Biochemist: How does a small protein grip a surface where exposed hydrophobic side chains are interspersed with charges, most of them acidic? That is the problem posed by this antitoxin from an Acidobacteriota bacterium.

The target sequence, possibly a single domain: MEKRLELIELPPNVRQLVAECEVSGKRTLFERDGKPVAILVSYDEYLALRETIDIANNPELRRQIDAAEEELKRNALMLPEDLFEG

The starting 78-residue minibinder: SIEKLREAIELVEKSKALTDFKEKNLTKLRKALTEAEESGGSDAAIKKFAKLYTEFYNALENMIERYRKYFKEFVDNN

Backbone model:
């Protein structure tokens, strides 16, 4: 499956790119002769993208997320704060 | 108050959003409501419900926010 490397195993300049990606979410696009060939994204961003794609490939789930957003905008659900009086 | 807890559940039950996610959380919330009713509305039972409801509500918001952030960038551009 995927190779696994510790950051300390990387050359210093590559390690810095990965560290910046981790801390700030900065993407790095790698090119060969001006053509994109690879991209570095943070693991957190990769997981969020994967979740988004899974949702997008499920039309019913997409509709349910649209409905959830609309319901929150119109305050159709009780706010957690409103469970208490005073 | 127990009446607010019932109202919170009723509004979730009416919701058409995220049916599977909703039903998992409703099971937990219904159990917590029953505990609150059996205790006569004890502060501990109401706090337990409020914690579970807050977790549900925040998870729902976060799911929508992540989806909208990345859908515009990578999926909706078909």
């Amino acid at each position: 499956m995927e190779k696994r490397l510790e950051l300390i195993e990387l050359p210093p300049n590559v390690r810095q790119l990965v560290a910046e990606c981790e801390v700030s979410g900065k993407r790095t696009l790698f090119e060969r002769d001006g053509k994109p060939v690879a991209i570095l994204v943070s693991y957190d961003e990769y997981l969020a993208l994967r979740e988004t794609i899974d949702i997008a490939n499920n039309p019913e789930l997409r509709r349910q997320i649209d409905a959830a957003e609309e319901e929150l905008k119109r305050n159709a659900l009780m706010l957690p704060e409103d469970l208490f009086e005073g | 108050s127990i009446e607010k807890l019932r109202e919170a559940i009723e509004l979730v039950e009416k919701s058409k959003a995220l049916t599977d996610f909703k039903e998992k959380n409703l099971t937990k919330l219904r159990k917590a409501l029953t505990e609150a009713e059996e205790s006569g509305g004890s502060d501990a039972a109401i706090k337990k419900f409020a914690k579970l409801y807050t977790e549900f509500y925040n998870a729902l918001e976060n799911m929508i926010e992540r989806y909208r952030k990345y859908f515009k960038e990578f999926v909706d551009n078909n």

Structural biologist: Every structure we discuss, and every gain, loss or tie in binding, is calculated rather than measured. Each round is compared with the reference, the best design so far, and mutations carry forward only when they improve on it.

Biochemist: Round 1 is A17R/L18F. In the binder's loop, A17 rests on target A68, while L18 lies against target Q64, I65 and A68. Does this do anything to binding at all?

Structural biologist: Yes, it is predicted to weaken it severely. No reliable complex emerges, so there are no new contacts to read. The larger side chains may not fit against the target helix, but I can't separate their effects.

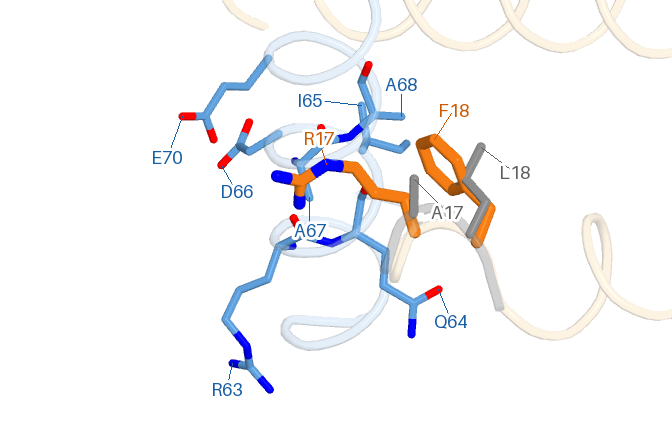
A17R/L18F laid onto the earlier design's pose near target Q64, I65 and A68, with old side chains gray, new ones orange and target residues blue. Throughout, dashed lines are the polar contacts of just the one model drawn; the text goes by what most predictions agree on, which may be fewer bonds.

Biochemist: Round 2 is V12Y/A17F. Binder V12 only grazes target L77, and A17 sits on target A68. Should we consider this a downgrade?

Structural biologist: Yes, a large predicted downgrade, again without a trustworthy pose. Rigid rings may be hard to accommodate where small side chains sat.

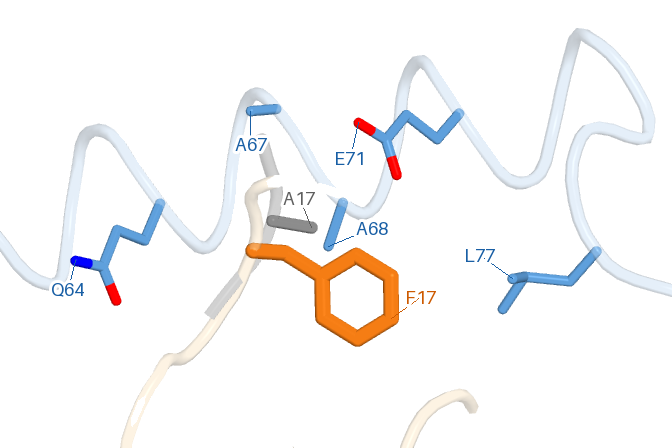
A17F beside target Q64, A67, A68, E71 and L77.

Biochemist: Round 3 is A17S/R66D. Besides that alanine on target A68, it replaces binder R66, which forms a salt bridge with target E51. Would that be a step backward?

Structural biologist: Yes, modelled binding worsens. S17 touches target A67 and A68 and hydrogen-bonds to E71, but binder D66 finds no stable partner, and binder R68 loses its bridge to target D66. Putting an acid near an acid plausibly outweighs the new hydrogen bond.

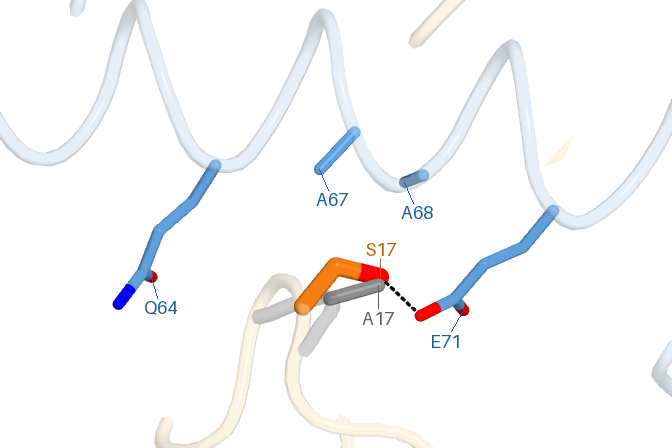
A17S beside target Q64, A67, A68 and E71.

Biochemist: Round 4 is K16Q/A17M. The backbone of binder K16 hydrogen-bonds to target E71, with A17 on target A68. If these were the only differences, would binding remain the same?

Structural biologist: No, it is expected to increase, and this becomes the reference. Q16 keeps the backbone bond and M17 rests on target A68. Binder L18 and T19 give up backbone bonds to target Q64, which now bonds to the T19 side chain. A flexible, uncharged methionine may help the loop resettle, though the two mutations share the credit.

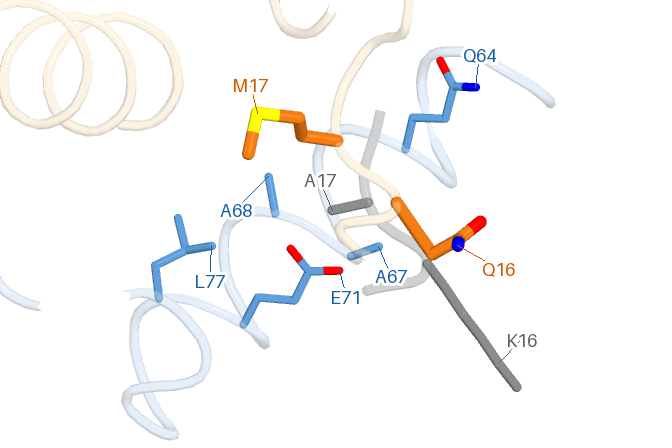
A17M and K16Q beside target Q64, A68, E71 and L77.

Biochemist: Round 5 is I46V/Y67F/F71Y, in the binder's third helix. I46 has no lasting contact, Y67 lies on target T52, I55 and I65, and F71 on target A56. I'm worried this might wreck binding. Should I be?

Structural biologist: No, the prediction is an improvement, and all three enter the reference. F67 keeps the tyrosine's partners and adds target A56, Y71 stays on A56, and V46 remains off the interface. Dropping the hydroxyl at 67 probably suits that largely nonpolar patch, although it isn't tested alone.

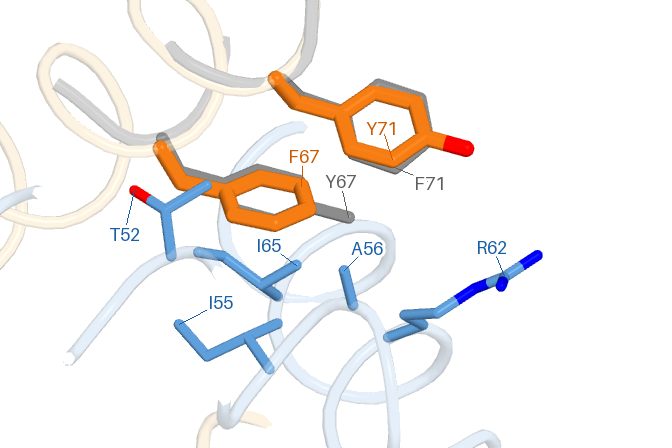
Y67F and F71Y beside target T52, I55, A56 and I65.

Biochemist: For round 6, consider K4A/I64K/Y70L/Y71P. Binder K4 bonds to the backbone of target D82 and E85, and I64 contacts target I65, A68 and E69. Binder Y70 covers the target from E45 to T52, and Y71 touches target A56. Does this raise, lower or preserve binding?

Structural biologist: It lowers predicted binding sharply, leaving no dependable pose. A charge in a hydrophobic contact, a proline in a helix or the lost hydrogen bonds could each be responsible.

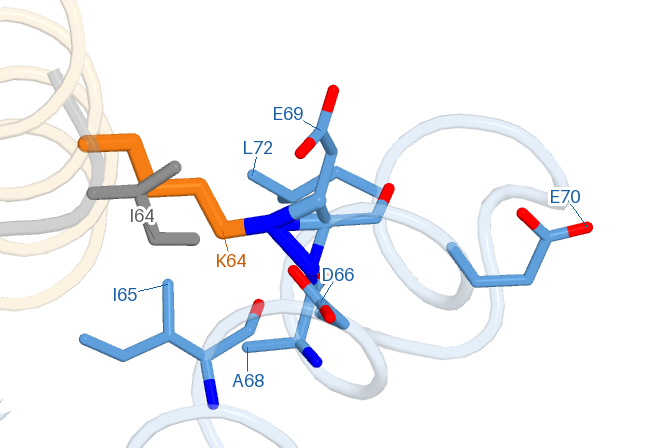
I64K beside target I65, A68, E69 and L72.

Biochemist: Round 7 is Q16K/L18M. Binder Q16 holds target E71 through its backbone, and L18 now nestles against target L61, Q64 and I65. Does binding change at all?

Structural biologist: Not really, it is computed to be neutral, so the reference stands. Both residues keep the same partners. A backbone bond needs no particular side chain, and methionine seems a fair substitute for leucine here.

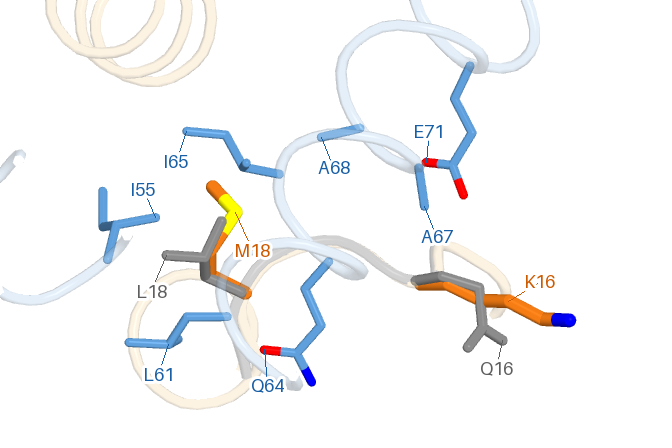
L18M and Q16K beside target L61, Q64, I65 and E71.

Biochemist: Round 8 is Y53R/I64L/F74Y. Binder Y53 bonds to the backbone of target M78 and lies against M78, P80 and L83. Binder I64 contacts target I65, A68 and E69, and F74 target L49. Does this count as a downgrade?

Structural biologist: Yes, a steep one in the predictions, with no credible complex. I suspect arginine is a poor replacement for a ring among hydrophobic groups, but the other mutations may contribute.

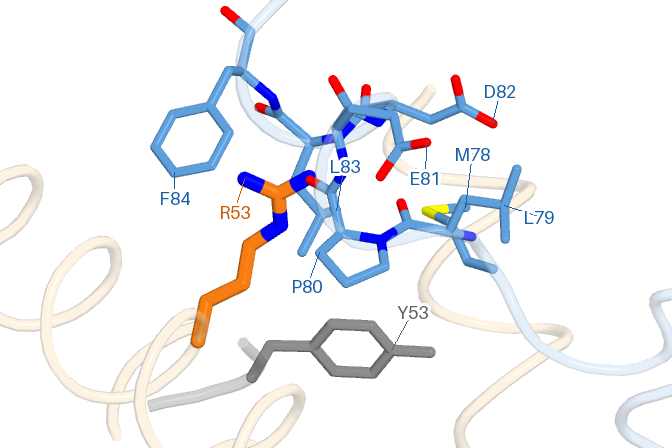
Y53R laid onto the earlier design's pose near target M78, P80 and L83.

Biochemist: Round 9 is Q16K/A50I/K51E/F67Y. Binder Q16 has its backbone bond to target E71, A50 touches target L83 and F84, K51 has no regular partner, and F67 covers target T52, I55, A56 and I65. Would this set the binder back?

Structural biologist: Yes, predicted binding falls. K16 and I50 keep their predecessors' contacts and binder E51 stays free, but Y67 loses target A56, and binder R66 loses target E51. That fits a preference for phenylalanine at 67 without proving it.

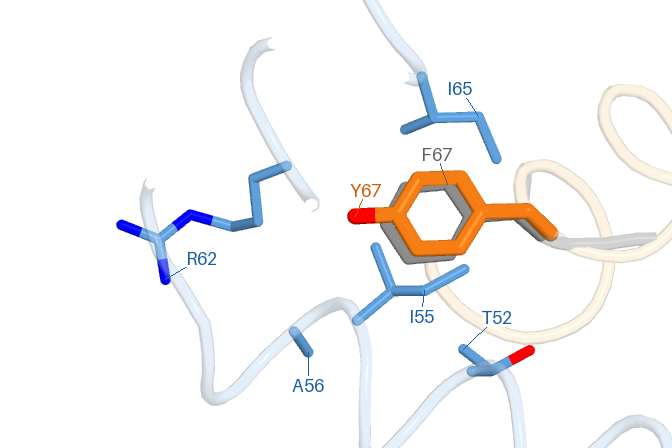
F67Y beside target T52, I55, A56 and I65.

Biochemist: Round 10 is E7I/Q16Y. Binder E7 leans on target M78, and Q16 bonds to target E71. With only these differences, would binding stay put?

Structural biologist: No, it is expected to drop. I7 stays on target M78, while Y16 keeps the backbone bond, contacts target Q64 and A67 and hydrogen-bonds to E60. However, binder S15 loses its bond to target E71, which may matter more than those additions.

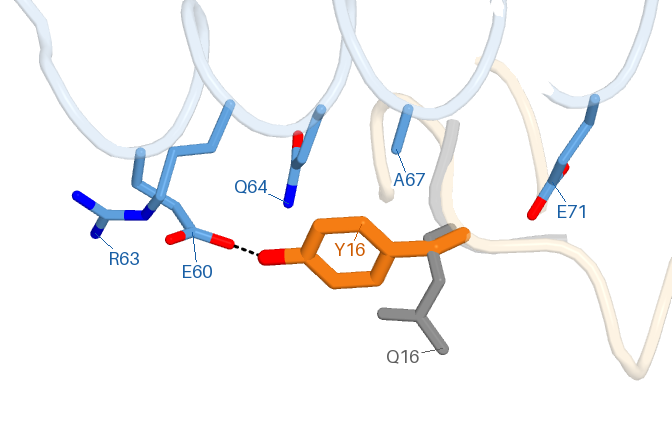
Q16Y beside target E60, Q64, A67 and E71.

Biochemist: Round 11 is A8L/L18F. Binder A8 sits against target M78, and L18 against target L61, Q64 and I65. Should I fear for binding?

Structural biologist: Yes, it is predicted to suffer badly. L8 contacts target L83 instead, and F18 lies on target I55, L61 and I65. Binder K4, E7 and L11 lose their holds on target D82, M78 and L77, respectively, as though added bulk displaced the first helix. L18F also features in round 1's large loss.

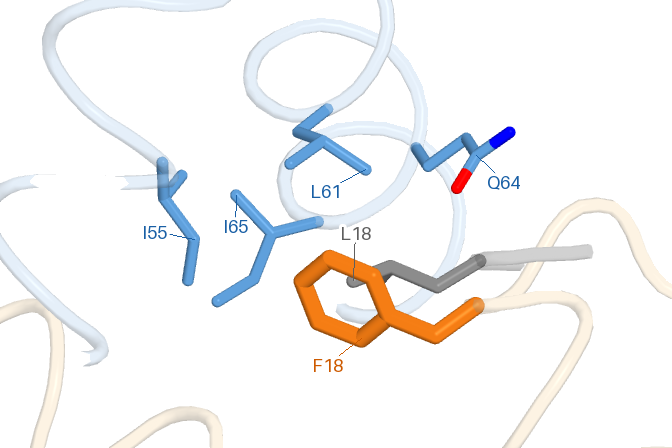
L18F beside target I55, L61, Q64 and I65.

Biochemist: Take E7V/E61Q/F67M for round 12. Binder E7 rests on target M78, E61 skims target L72, and F67 spans target T52, I55, A56 and I65. Is binding raised, lowered or preserved?

Structural biologist: Greatly lowered, by prediction, and no convincing pose remains. Methionine may not replace the ring's broad, flat surface, though a branched hydrophobe at 7 also accompanies round 10's decline.

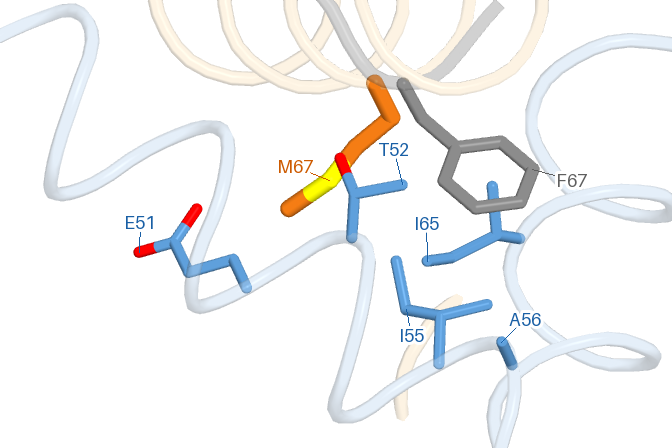
F67M beside target T52, I55, A56 and I65.

Biochemist: Round 13 is E3A/E7K/E61K/Y71H. Binder E3 has no persistent contact, E7 touches target M78, E61 brushes target L72, and Y71 rests on target A56. Does this affect binding?

Structural biologist: Yes, it strengthens modelled binding, and this is the new reference. The contacts hardly explain it: A3 stays free, K7 and K61 keep the same neighbours, and H71 only brushes target T52, A56 and R62. My inference is that removing three acids and adding two lysines suits an acidic target.

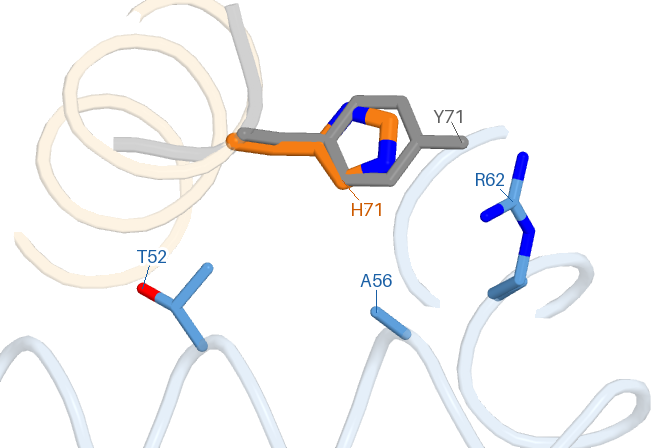
Y71H beside target T52, A56 and R62.

Biochemist: Round 14 is L11V/S15A/R66K/F74M. Binder L11 contacts target L77 and M78, S15 bonds to target E71, R66 pairs with target E51, and F74 covers target L49, T52 and I53. Should we call this a downgrade?

Structural biologist: Yes, a major one in the predictions. M74 keeps its partners, but V11 loses target M78, A15 touches target E71 without the hydrogen bond, and K66 lacks the salt bridge. The loop picks up contacts with target A68 and L77, apparently too little to compensate.

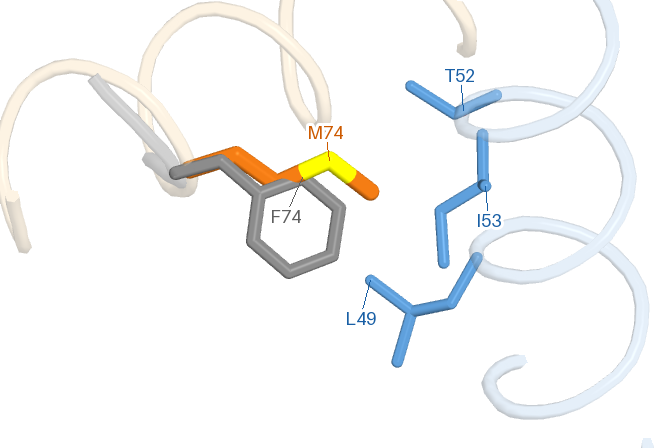
F74M beside target L49, T52 and I53.

Biochemist: Round 15 is L5Y/I64L/E73L. Binder L5 barely reaches target L83, I64 sits on target I65, A68 and E69, and E73 pairs with target R27. Is that a step backward?

Structural biologist: Yes, computed binding declines. Y5 settles on target L83 and L64 adds target L72, but L73 cannot make the salt bridge. Binder L11, A50 and F67 each lose a contact too, so the extra packing may come at the expense of overall fit.

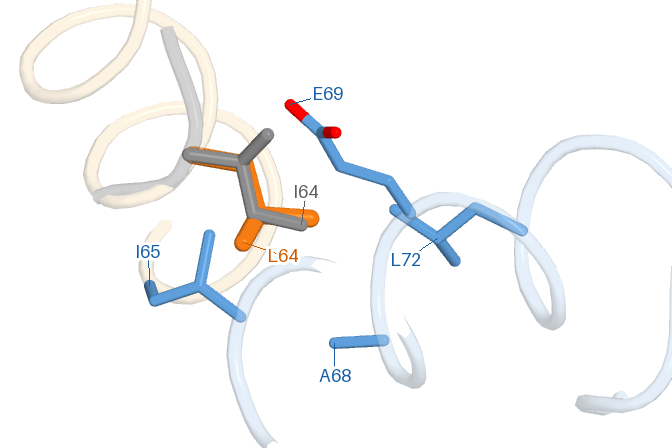
I64L beside target I65, A68, E69 and L72.

Biochemist: Round 16 is S15W/F49Y. Binder S15 hydrogen-bonds to target E71, and F49 lies on target L83. If nothing else differed, would binding hold steady?

Structural biologist: No, it is predicted to plunge. Y49 stays on target L83, and W15 bonds to target E71 while spreading over Q64, A67, A68 and L77. But binder Q16, L18 and T19 lose their contacts with target E71, L61 and Q64, respectively. The indole probably forces the loop out of position.

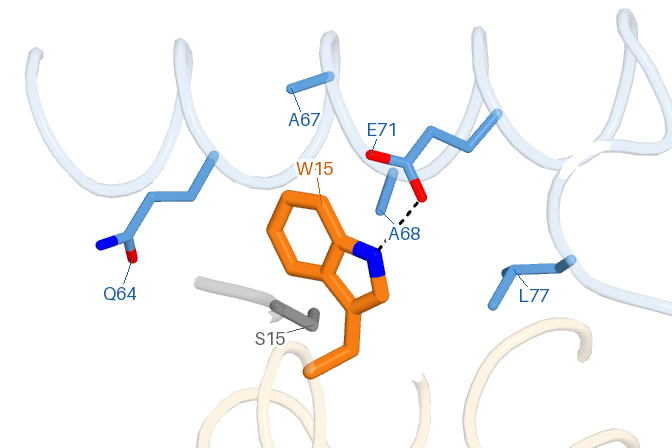
S15W near target Q64, A68, E71 and L77, with the old binder laid onto the new pose.

Biochemist: Round 17 is T54I/R66F. Binder T54 touches target P80, and R66 bridges to target E51. Am I right to worry about binding?

Structural biologist: Yes, the model predicts a severe loss and gives no reliable pose. Phenylalanine cannot pair with a carboxylate, which is a likely cause, though isoleucine might also crowd target P80.

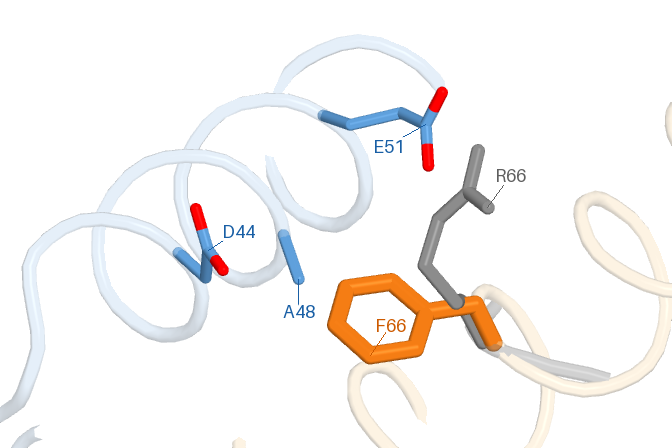
R66F laid onto the earlier design's pose near target D44, A48 and E51.

Biochemist: For round 18, consider I64V/R66K. Binder I64 contacts target I65, A68 and E69, and R66 pairs with target E51. Does binding rise, fall or hold?

Structural biologist: It is expected to fall. V64 trades target I65 for L72, and K66 merely grazes target A48 and T52. Binder R68 also ends up near the like charge of target R62. Lysine again misses the salt bridge, suggesting that arginine's reach and geometry matter.

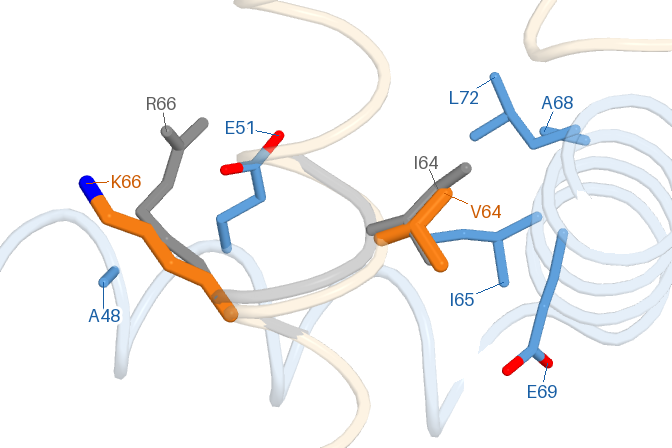
I64V and R66K beside target A48, E51, I65 and L72.

Biochemist: Which design comes out best overall?

Structural biologist: The one from round 13, with a confidently modelled interface and much better predicted binding than the start. It carries E3A/E7K/K16Q/A17M/I46V/E61K/Y67F/F71H.

Its sequence: SIAKLRKAIELVEKSQMLTDFKEKNLTKLRKALTEAEESGGSDAAVKKFAKLYTEFYNALKNMIERFRKYHKEFVDNN

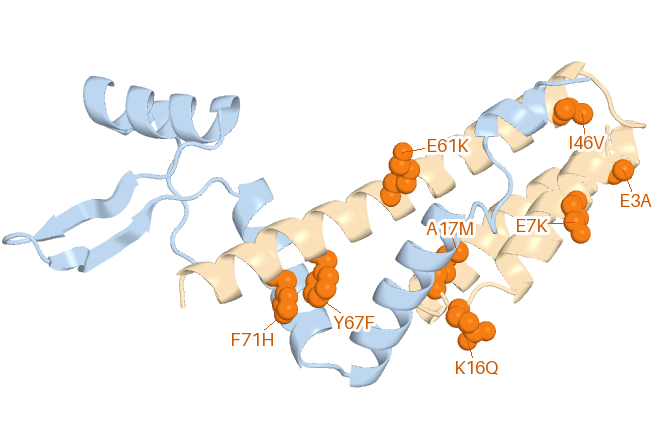
The whole final complex, target pale blue and binder pale orange, with side chains that differ from the start as orange spheres.

Biochemist: So what does this target want from a binder?

Structural biologist: With the caveat that no mutation is tested alone, the predictions favor closely fitted hydrophobic contacts edged by specific polar ones. Binder A8, L11, F49, A50, Y53 and T54 surround the target stretch from L77 to F84, while Y57 and L60 cover target L72. Against the target's helices, they favor isoleucine at binder position 64, phenylalanine at 67, aromatics at 70 and 74, and leucine or methionine at 18.

Among polar contacts, they favor a small serine at 15 and the backbone at 16 for target E71, arginine at 66 for target E51, and glutamate at 73 for target R27. Binder K4 and R68 add links to the backbone of target D82 and to target D66 and E69. Fewer acids around the binder's periphery also appear helpful.

The predictions argue against extra bulk at 8 and 15, rings at 17 and 18, charges at 53 and 64, and any of the tried replacements for R66. New contacts seem a poor bargain when they dislodge existing ones.